Interviewer: An aspartate sits on one of the target's helices, a charge right beside a patch of leucines. That target is an HTH iclR-type domain-containing protein from Halobacteriales, possibly a single domain of it.

Its sequence is: MKIIEAFVQERGRDLSVSDVARLADTARSTVYQHLDDLEELGVIEFARSTGDGHSKRYQLNEESEIADLLYKLEGVTLRHLLELDGELEN

Our starting baseline, an 87-residue minibinder, is: SFFFVDAAGWSDDELEAVLIDAIDIVDAAIDALRRKYESVVASSDGDEEALASLEEVFQMLVDYLRERKRRLRRILRKVRARKRAAQ

Computed backbone of the complex, before any changes:
């Protein structure tokens, strides 16, 4: 799921729904549909609202076991290993 | 750096070890996600629409992790085959 990759890649930063949609290459409506569920599963957490509440911002829930494991998986460079297998052998 | 040079400079033994570790991390993530999902369902007030939505996202996350595991296992098989050919 590219929504999860966006939060892992931007660990330590808060993201708006528009940021997530752009990073995940998906519609804002799809992101809205999943945010409450991702928060309920402990993957992400609400970070802050800007100004008068125009934009809610979310971040990876770094204290959760799930988020820690997803971050460790990026640390062993899963994406880069997959790219290496397909691209560098040519 | 690990991302740029290390993949080109890794031995097949090092690649195998990293792939095994990555697969174990995927399995641990699925287990942690399932435990959290079951906990949320158990504490639910029975809102069927909310539970159906939650189940959909849970299944999407599990499928995502399973696909990553399949790809890692494919690479692991290639590394092991290359090691056997070099013996």
């Amino acid at each position: 799921m590219k929504i999860i990759e966006a939060f892992v890649q931007e660990r330590g930063r808060d993201l708006s729904v528009s940021d997530v949609a752009r990073l995940a290459d998906t519609a804002r409506s799809t992101v809205y549909q999943h945010l409450d569920d991702l928060e309920e599963l402990g993957v992400i957490e609400f970070a802050r609202s800007t100004g008068d509440g125009h934009s809610k911002r979310y971040q990876l829930n770094e204290e959760s076991e799930i988020a820690d494991l997803l971050y460790k998986l990026e640390g062993v460079t899963l994406r880069h290993l997959l790219e290496l297998d397909g691209e560098l052998e040519n | 750096s690990f991302f740029f040079v290390d993949a080109a400079g890794w031995s097949d033994d090092e690649l195998e070890a990293v792939l095994i570790d990555a697969i174990d991390i995927v399995d641990a993530a699925i287990d942690a996600l399932r435990r959290k999902y079951e906990s949320v369902v158990a504490s639910s007030d029975g809102d069927e629409e909310a539970l159906a939505s939650l189940e959909e996202v849970f299944q999407m996350l599990v499928d995502y992790l399973r696909e990553r595991k399949r790809r890692l296992r494919r690479i692991l098989r290639k590394v092991r085959a290359r090691k056997r050919a070099a013996q």

Designer: That aspartate is the target's Asp37, and the binder lays two helices across the surrounding surface. Every structure and binding effect here is computed, not measured.

Interviewer: Were the binder to carry tryptophan 10 to leucine and alanine 32 to glutamate, how would it fare?

Designer: Likely worse than the baseline. Loop position 10 hardly reaches the target either way. On the first helix, Glu32 puts a negative charge beside the target's Glu65, which loses its salt bridge to binder Arg35. Repulsion is a plausible cause.

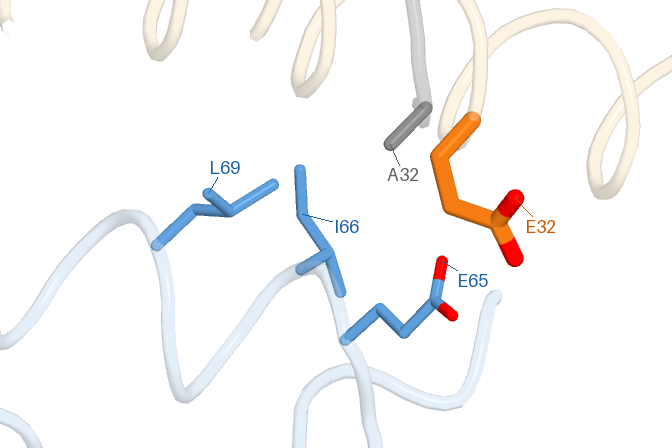
Alanine 32 to glutamate near Glu65, Ile66 and Leu69, with the old side chain gray, the new one orange and target residues blue. The close-ups each come from a single predicted structure, whose polar contacts are dashed; some don't hold up in repeat predictions, and the text doesn't count them.

Interviewer: Does changing leucine 19 to phenylalanine and isoleucine 75 to lysine help or hurt?

Designer: Neither; predicted binding is about equal. Position 19 trades the target's Leu81 for His80, while position 75, on the second helix, nearly lets go of Leu81 and Asp85. This edge seems tolerant.

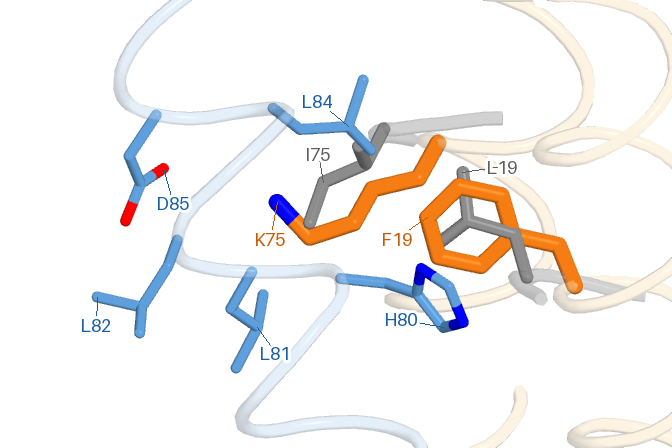
Isoleucine 75 to lysine and leucine 19 to phenylalanine near target His80, Leu81 and Asp85.

Interviewer: Are tyrosine 37 to proline and tyrosine 64 to phenylalanine worth making?

Designer: Probably not; predicted binding falls sharply, with no reliable placement on the target. Proline may break the first helix where Tyr37 meets the target's Leu41, and Phe64 lacks the hydroxyl for bonding to its Glu5.

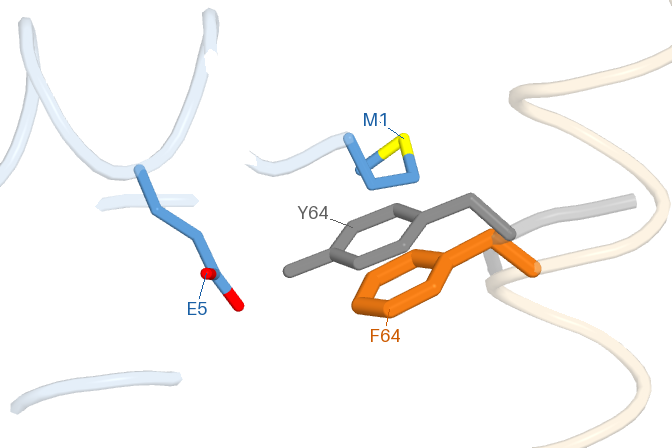
Tyrosine 64 to phenylalanine near target Met1 and Glu5.

Interviewer: Is the variant with lysine 36 to tyrosine and leucine 65 to tyrosine an improvement?

Designer: No, it's a large predicted step backward. Position 36 keeps the target's Leu41 but swaps Ile66 for Gly42, and Tyr65 rests on Leu70, which the leucine only grazes. Those contacts don't explain such a drop.

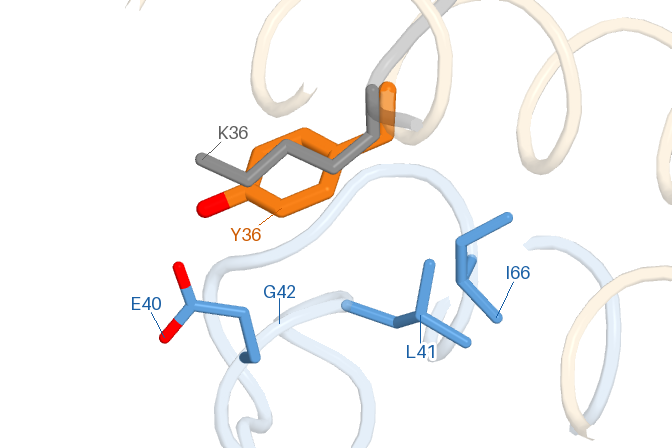
Lysine 36 to tyrosine near target Leu41, Gly42 and Ile66.

Interviewer: Is the binder improved by leucine 19 to alanine and isoleucine 25 to valine?

Designer: It appears not; predicted binding holds level. Ala19 loses the target's Leu81, while the smaller Val25 still reaches Leu69, Lys72 and Leu73.

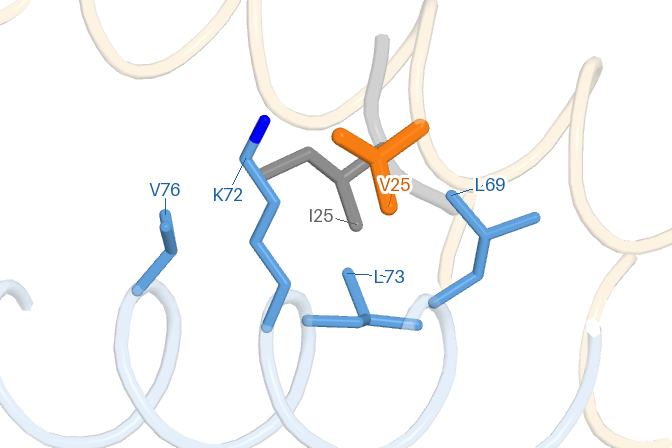
Isoleucine 25 to valine near target Leu69, Lys72 and Leu73.

Interviewer: How would tyrosine 64 to asparagine with arginine 68 to tyrosine fare?

Designer: Likely worse than the baseline. The target's Glu5 loses both its hydrogen bond from Tyr64 and its salt bridge from Arg68, which also pairs with Glu74. Binder Val57 and Leu61 leave the target's Leu38, suggesting a loosened second helix.

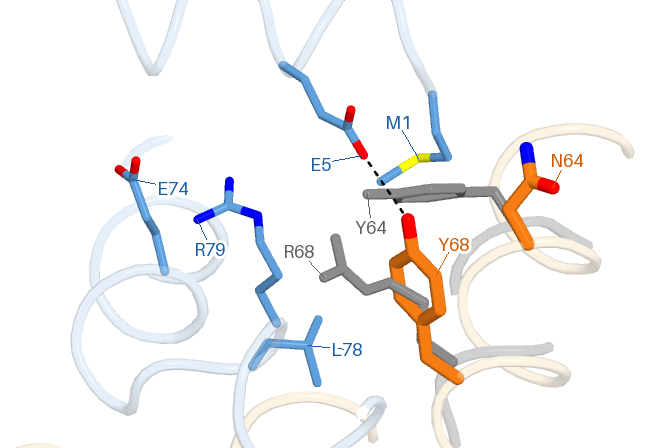
Arginine 68 to tyrosine and tyrosine 64 to asparagine near target Met1, Glu5 and Glu74.

Interviewer: Tell me whether valine 57 to asparagine with tyrosine 64 to histidine binds better or worse.

Designer: Worse, by prediction. Asn57 adds hydrogen bonds to the target's His34 and Asp37 but gives up valine's contact with Leu38, and His64 only brushes Met1 and Glu5. The lost packing may outweigh the new bonds.

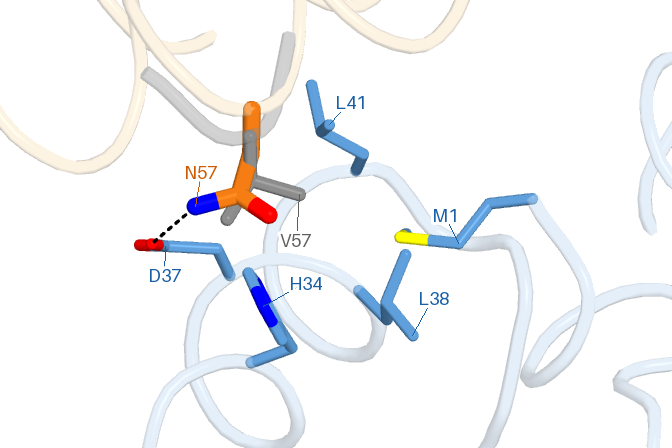
Valine 57 to asparagine near target His34, Asp37 and Leu38.

Interviewer: I'm thinking about leucine 33 to tyrosine and valine 57 to threonine. Worth it?

Designer: Probably, yes. A gain is predicted, and this becomes the baseline. Thr57 hydrogen-bonds to the target's His34 and Asp37 yet still touches Leu38, as suits a valine-shaped residue with a hydroxyl. Tyr33 trades the target's Leu41 for Val43, keeps Ile66 and hydrogen-bonds to Glu65. The binder also shifts, so the credit can't be divided here.

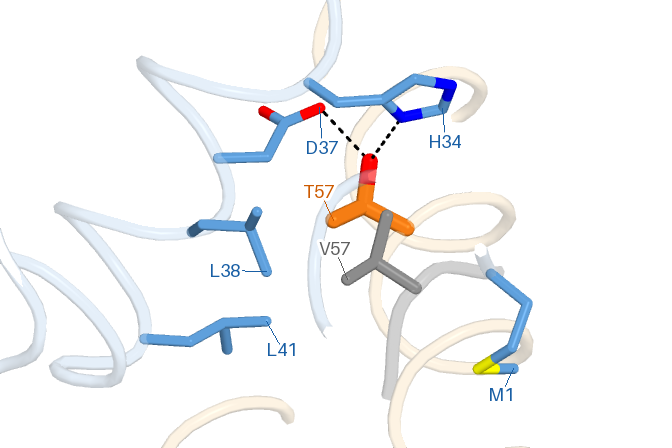
Valine 57 to threonine near target His34, Asp37 and Leu38.

Interviewer: Do aspartate 21 to tryptophan and leucine 54 to lysine make an improvement?

Designer: No, a large step backward is predicted. Trp21 loses the salt bridge to the target's Lys72. Lys54 gains bridges to Asp37 and Glu40 but abandons Leu41, so charge pairing may be a poor substitute for covering that leucine.

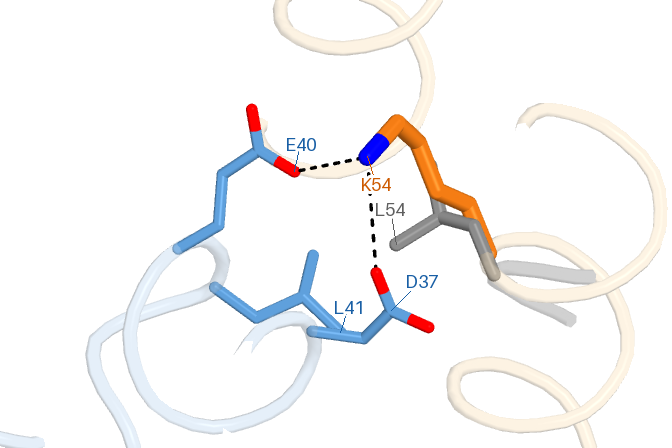
Leucine 54 to lysine near target Asp37, Glu40 and Leu41.

Interviewer: Is the binder improved by leucine 61 to isoleucine and tyrosine 64 to tryptophan?

Designer: It appears so in the predictions, and both join the baseline. Ile61 keeps the target's Ile4 and Val43 and adds Leu38 and Leu41. Trp64 keeps Ile4, Val8 and the hydrogen bond to Glu5 while reaching Ile66. Together they seem to fill this hydrophobic patch more completely.

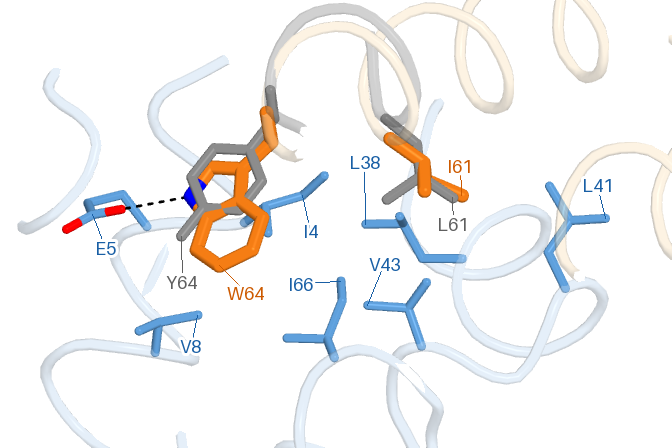
Tyrosine 64 to tryptophan and leucine 61 to isoleucine near target Ile4, Glu5, Leu38 and Ile66.

Interviewer: Suppose it carried tyrosine 33 to asparagine and tryptophan 64 to valine?

Designer: Likely worse than the baseline. Asn33 only skims the target's Leu41 and Ile66, Val64 reaches just Met1, and the binder shifts. The hydrogen bonds from these positions to the target's Glu65 and Glu5 disappear. Both replacements are probably too short.

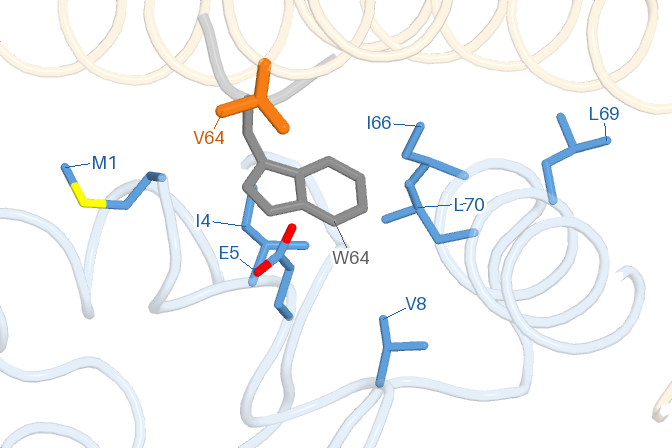
Tryptophan 64 to valine near target Met1, Ile4, Glu5 and Ile66.

Interviewer: Better or worse with serine 53 to leucine and threonine 57 to lysine?

Designer: Far worse in the model, which gives no trustworthy arrangement. Both original hydroxyls hydrogen-bond to the target's Asp37, and longer side chains may not fit so close to its helix.

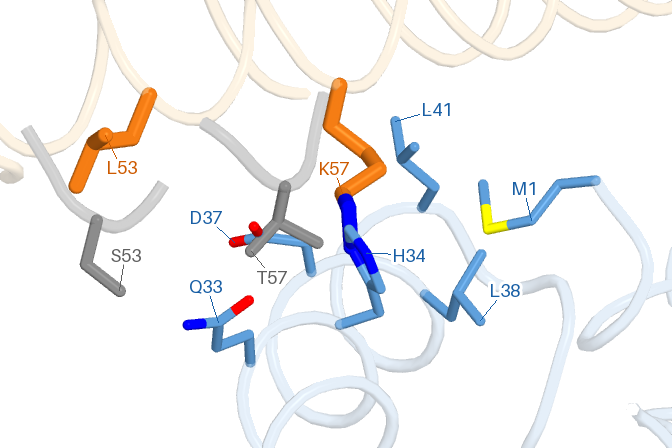
Threonine 57 to lysine and serine 53 to leucine near target Gln33, His34 and Asp37.

Interviewer: Would leucine 15 to tyrosine and alanine 29 to arginine be worthwhile?

Designer: Not for binding; no change is expected. Position 15 stays against the target's Arg79. Arg29 forms salt bridges with Glu65 and Asp68 but approaches the positive Lys72, which loses its bridge to binder Asp21. These effects may cancel.

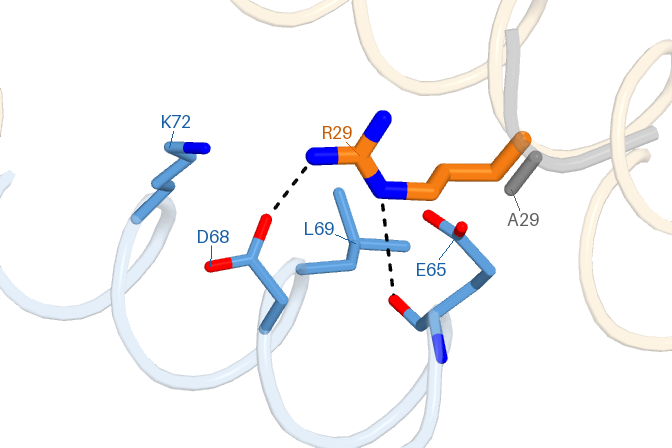
Alanine 29 to arginine near target Glu65, Asp68 and Lys72.

Interviewer: Is phenylalanine 4 to serine with tyrosine 33 to leucine an improvement?

Designer: No, it's predicted to be on par. Loop position 4 has no lasting contact either way. Leu33 gives up the hydrogen bond to the target's Glu65 but covers Leu41 and Ile66 as the binder shifts. That bond seems dispensable, hinting that Thr57 matters more in the earlier pairing.

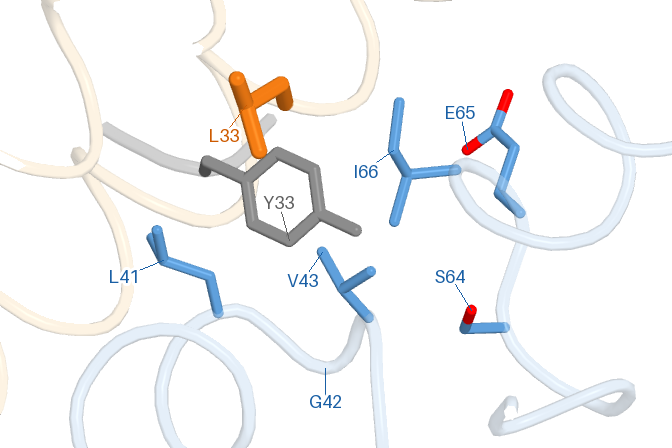
Tyrosine 33 to leucine near target Leu41, Val43, Glu65 and Ile66.

Interviewer: Is the binder improved by tyrosine 33 to arginine and tyrosine 37 to histidine?

Designer: It appears not; predicted binding worsens. His37 sits more closely against the target's Leu41, and Arg33 forms a salt bridge with Glu65 but leaves Val43 and Ile66. Position 33 probably needs hydrophobic contact more than charge.

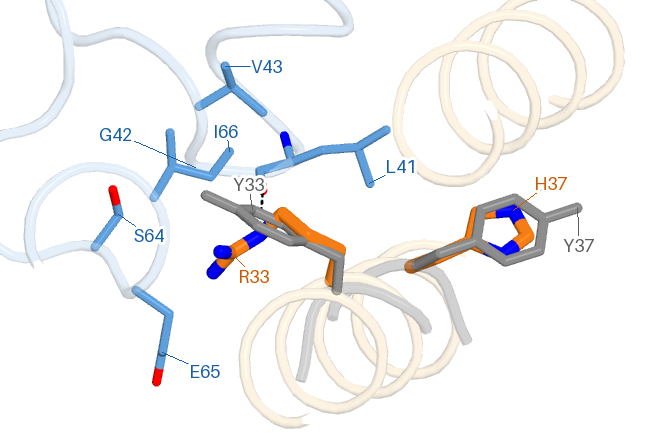
Tyrosine 33 to arginine and tyrosine 37 to histidine near target Leu41, Val43, Glu65 and Ile66.

Interviewer: How would it fare with leucine 54 to isoleucine and methionine 60 to leucine?

Designer: Likely on par with the baseline. Ile54 still lies against the target's Asp37 and Leu41, though its backbone hydrogen bond goes. Leu60 keeps Met1 and His34 while losing Ile3. Similar hydrophobic side chains seem to serve.

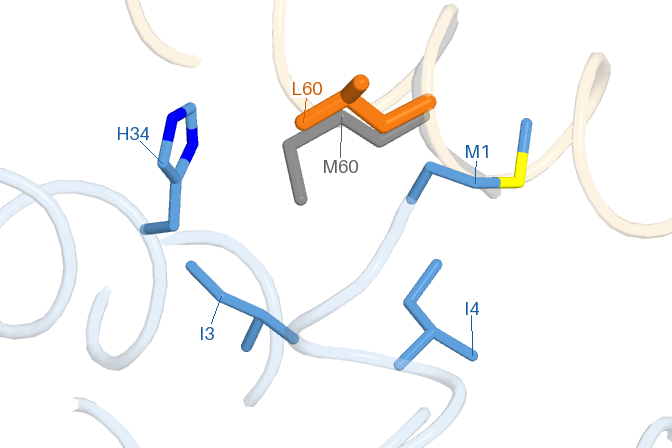
Methionine 60 to leucine near target Met1, Ile3 and His34.

Interviewer: Tell me whether valine 40 to phenylalanine and leucine 72 to valine help or hurt.

Designer: Neither; computed binding looks about equal. Phe40 keeps the target's Glu40 and adds Leu41, while Val72 retains Leu73. Neither position looks strict about size.

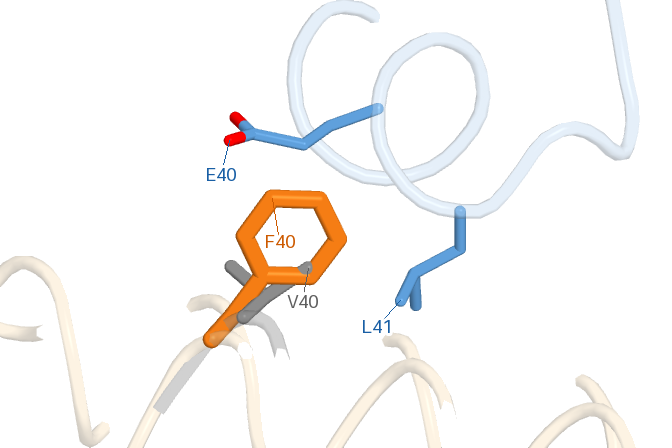
Valine 40 to phenylalanine near target Glu40 and Leu41.

Interviewer: What about leucine 54 to methionine and arginine 71 to histidine? Worth it?

Designer: Not for binding; no change is expected. The binder shifts, but Met54 still covers the target's Asp37 and Leu41 and also touches Glu40. His71 loses the hydrogen bond to the target's His80 at no apparent cost.

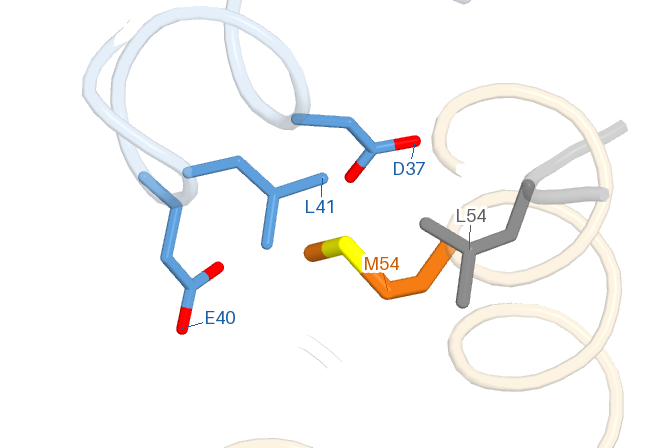
Leucine 54 to methionine near target Asp37, Glu40 and Leu41.

Interviewer: Is the variant with methionine 60 to proline and arginine 82 to methionine an improvement?

Designer: No, predicted binding drops steeply, and no dependable complex emerges. Met82 cannot keep the salt bridge to the target's Glu83. The likelier cause is proline distorting the second helix where Met60 meets the target's Met1, Ile3 and His34.

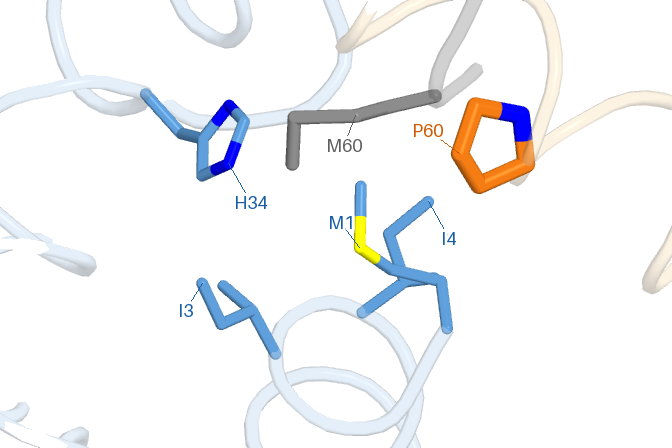
Methionine 60 to proline near target Met1, Ile3 and His34.

Interviewer: Which design comes out best overall?

Designer: The one carrying leucine 33 to tyrosine, valine 57 to threonine, leucine 61 to isoleucine and tyrosine 64 to tryptophan. It is predicted to bind better than the start, with a confidently modelled interface.

Its sequence is: SFFFVDAAGWSDDELEAVLIDAIDIVDAAIDAYRRKYESVVASSDGDEEALASLEETFQMIVDWLRERKRRLRRILRKVRARKRAAQ

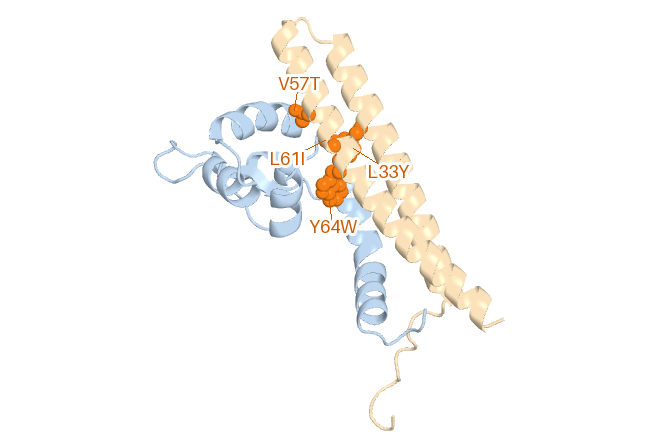
The final complex, with the target pale blue, the binder pale orange and side chains that differ from the start as orange spheres.

Interviewer: So what does this target want from a binder?

Designer: The predictions favor hydrophobic packing edged with hydrogen bonds, mainly from the second helix, though paired changes make each position's role an inference. They favor small hydroxyl residues at binder positions 53 and 57 facing the target's Asp37, with Thr57 also touching Leu38. Binder Ile61 fills the patch around the target's Ile4, Leu38, Leu41 and Val43, and Trp64 offers a large ring that also bonds to the target's Glu5, alongside binder Arg68.

Binder positions 33, 54 and 60 suit hydrophobic side chains: tyrosine or leucine at 33, leucine, isoleucine or methionine at 54, and methionine or leucine at 60. Contacts near the target's His80 and Leu81 look forgiving. The predictions argue against proline within the helices, a small residue at 64, long ones at 53 and 57, a new negative charge beside the target's Glu65, and trading hydrophobic contact for a salt bridge.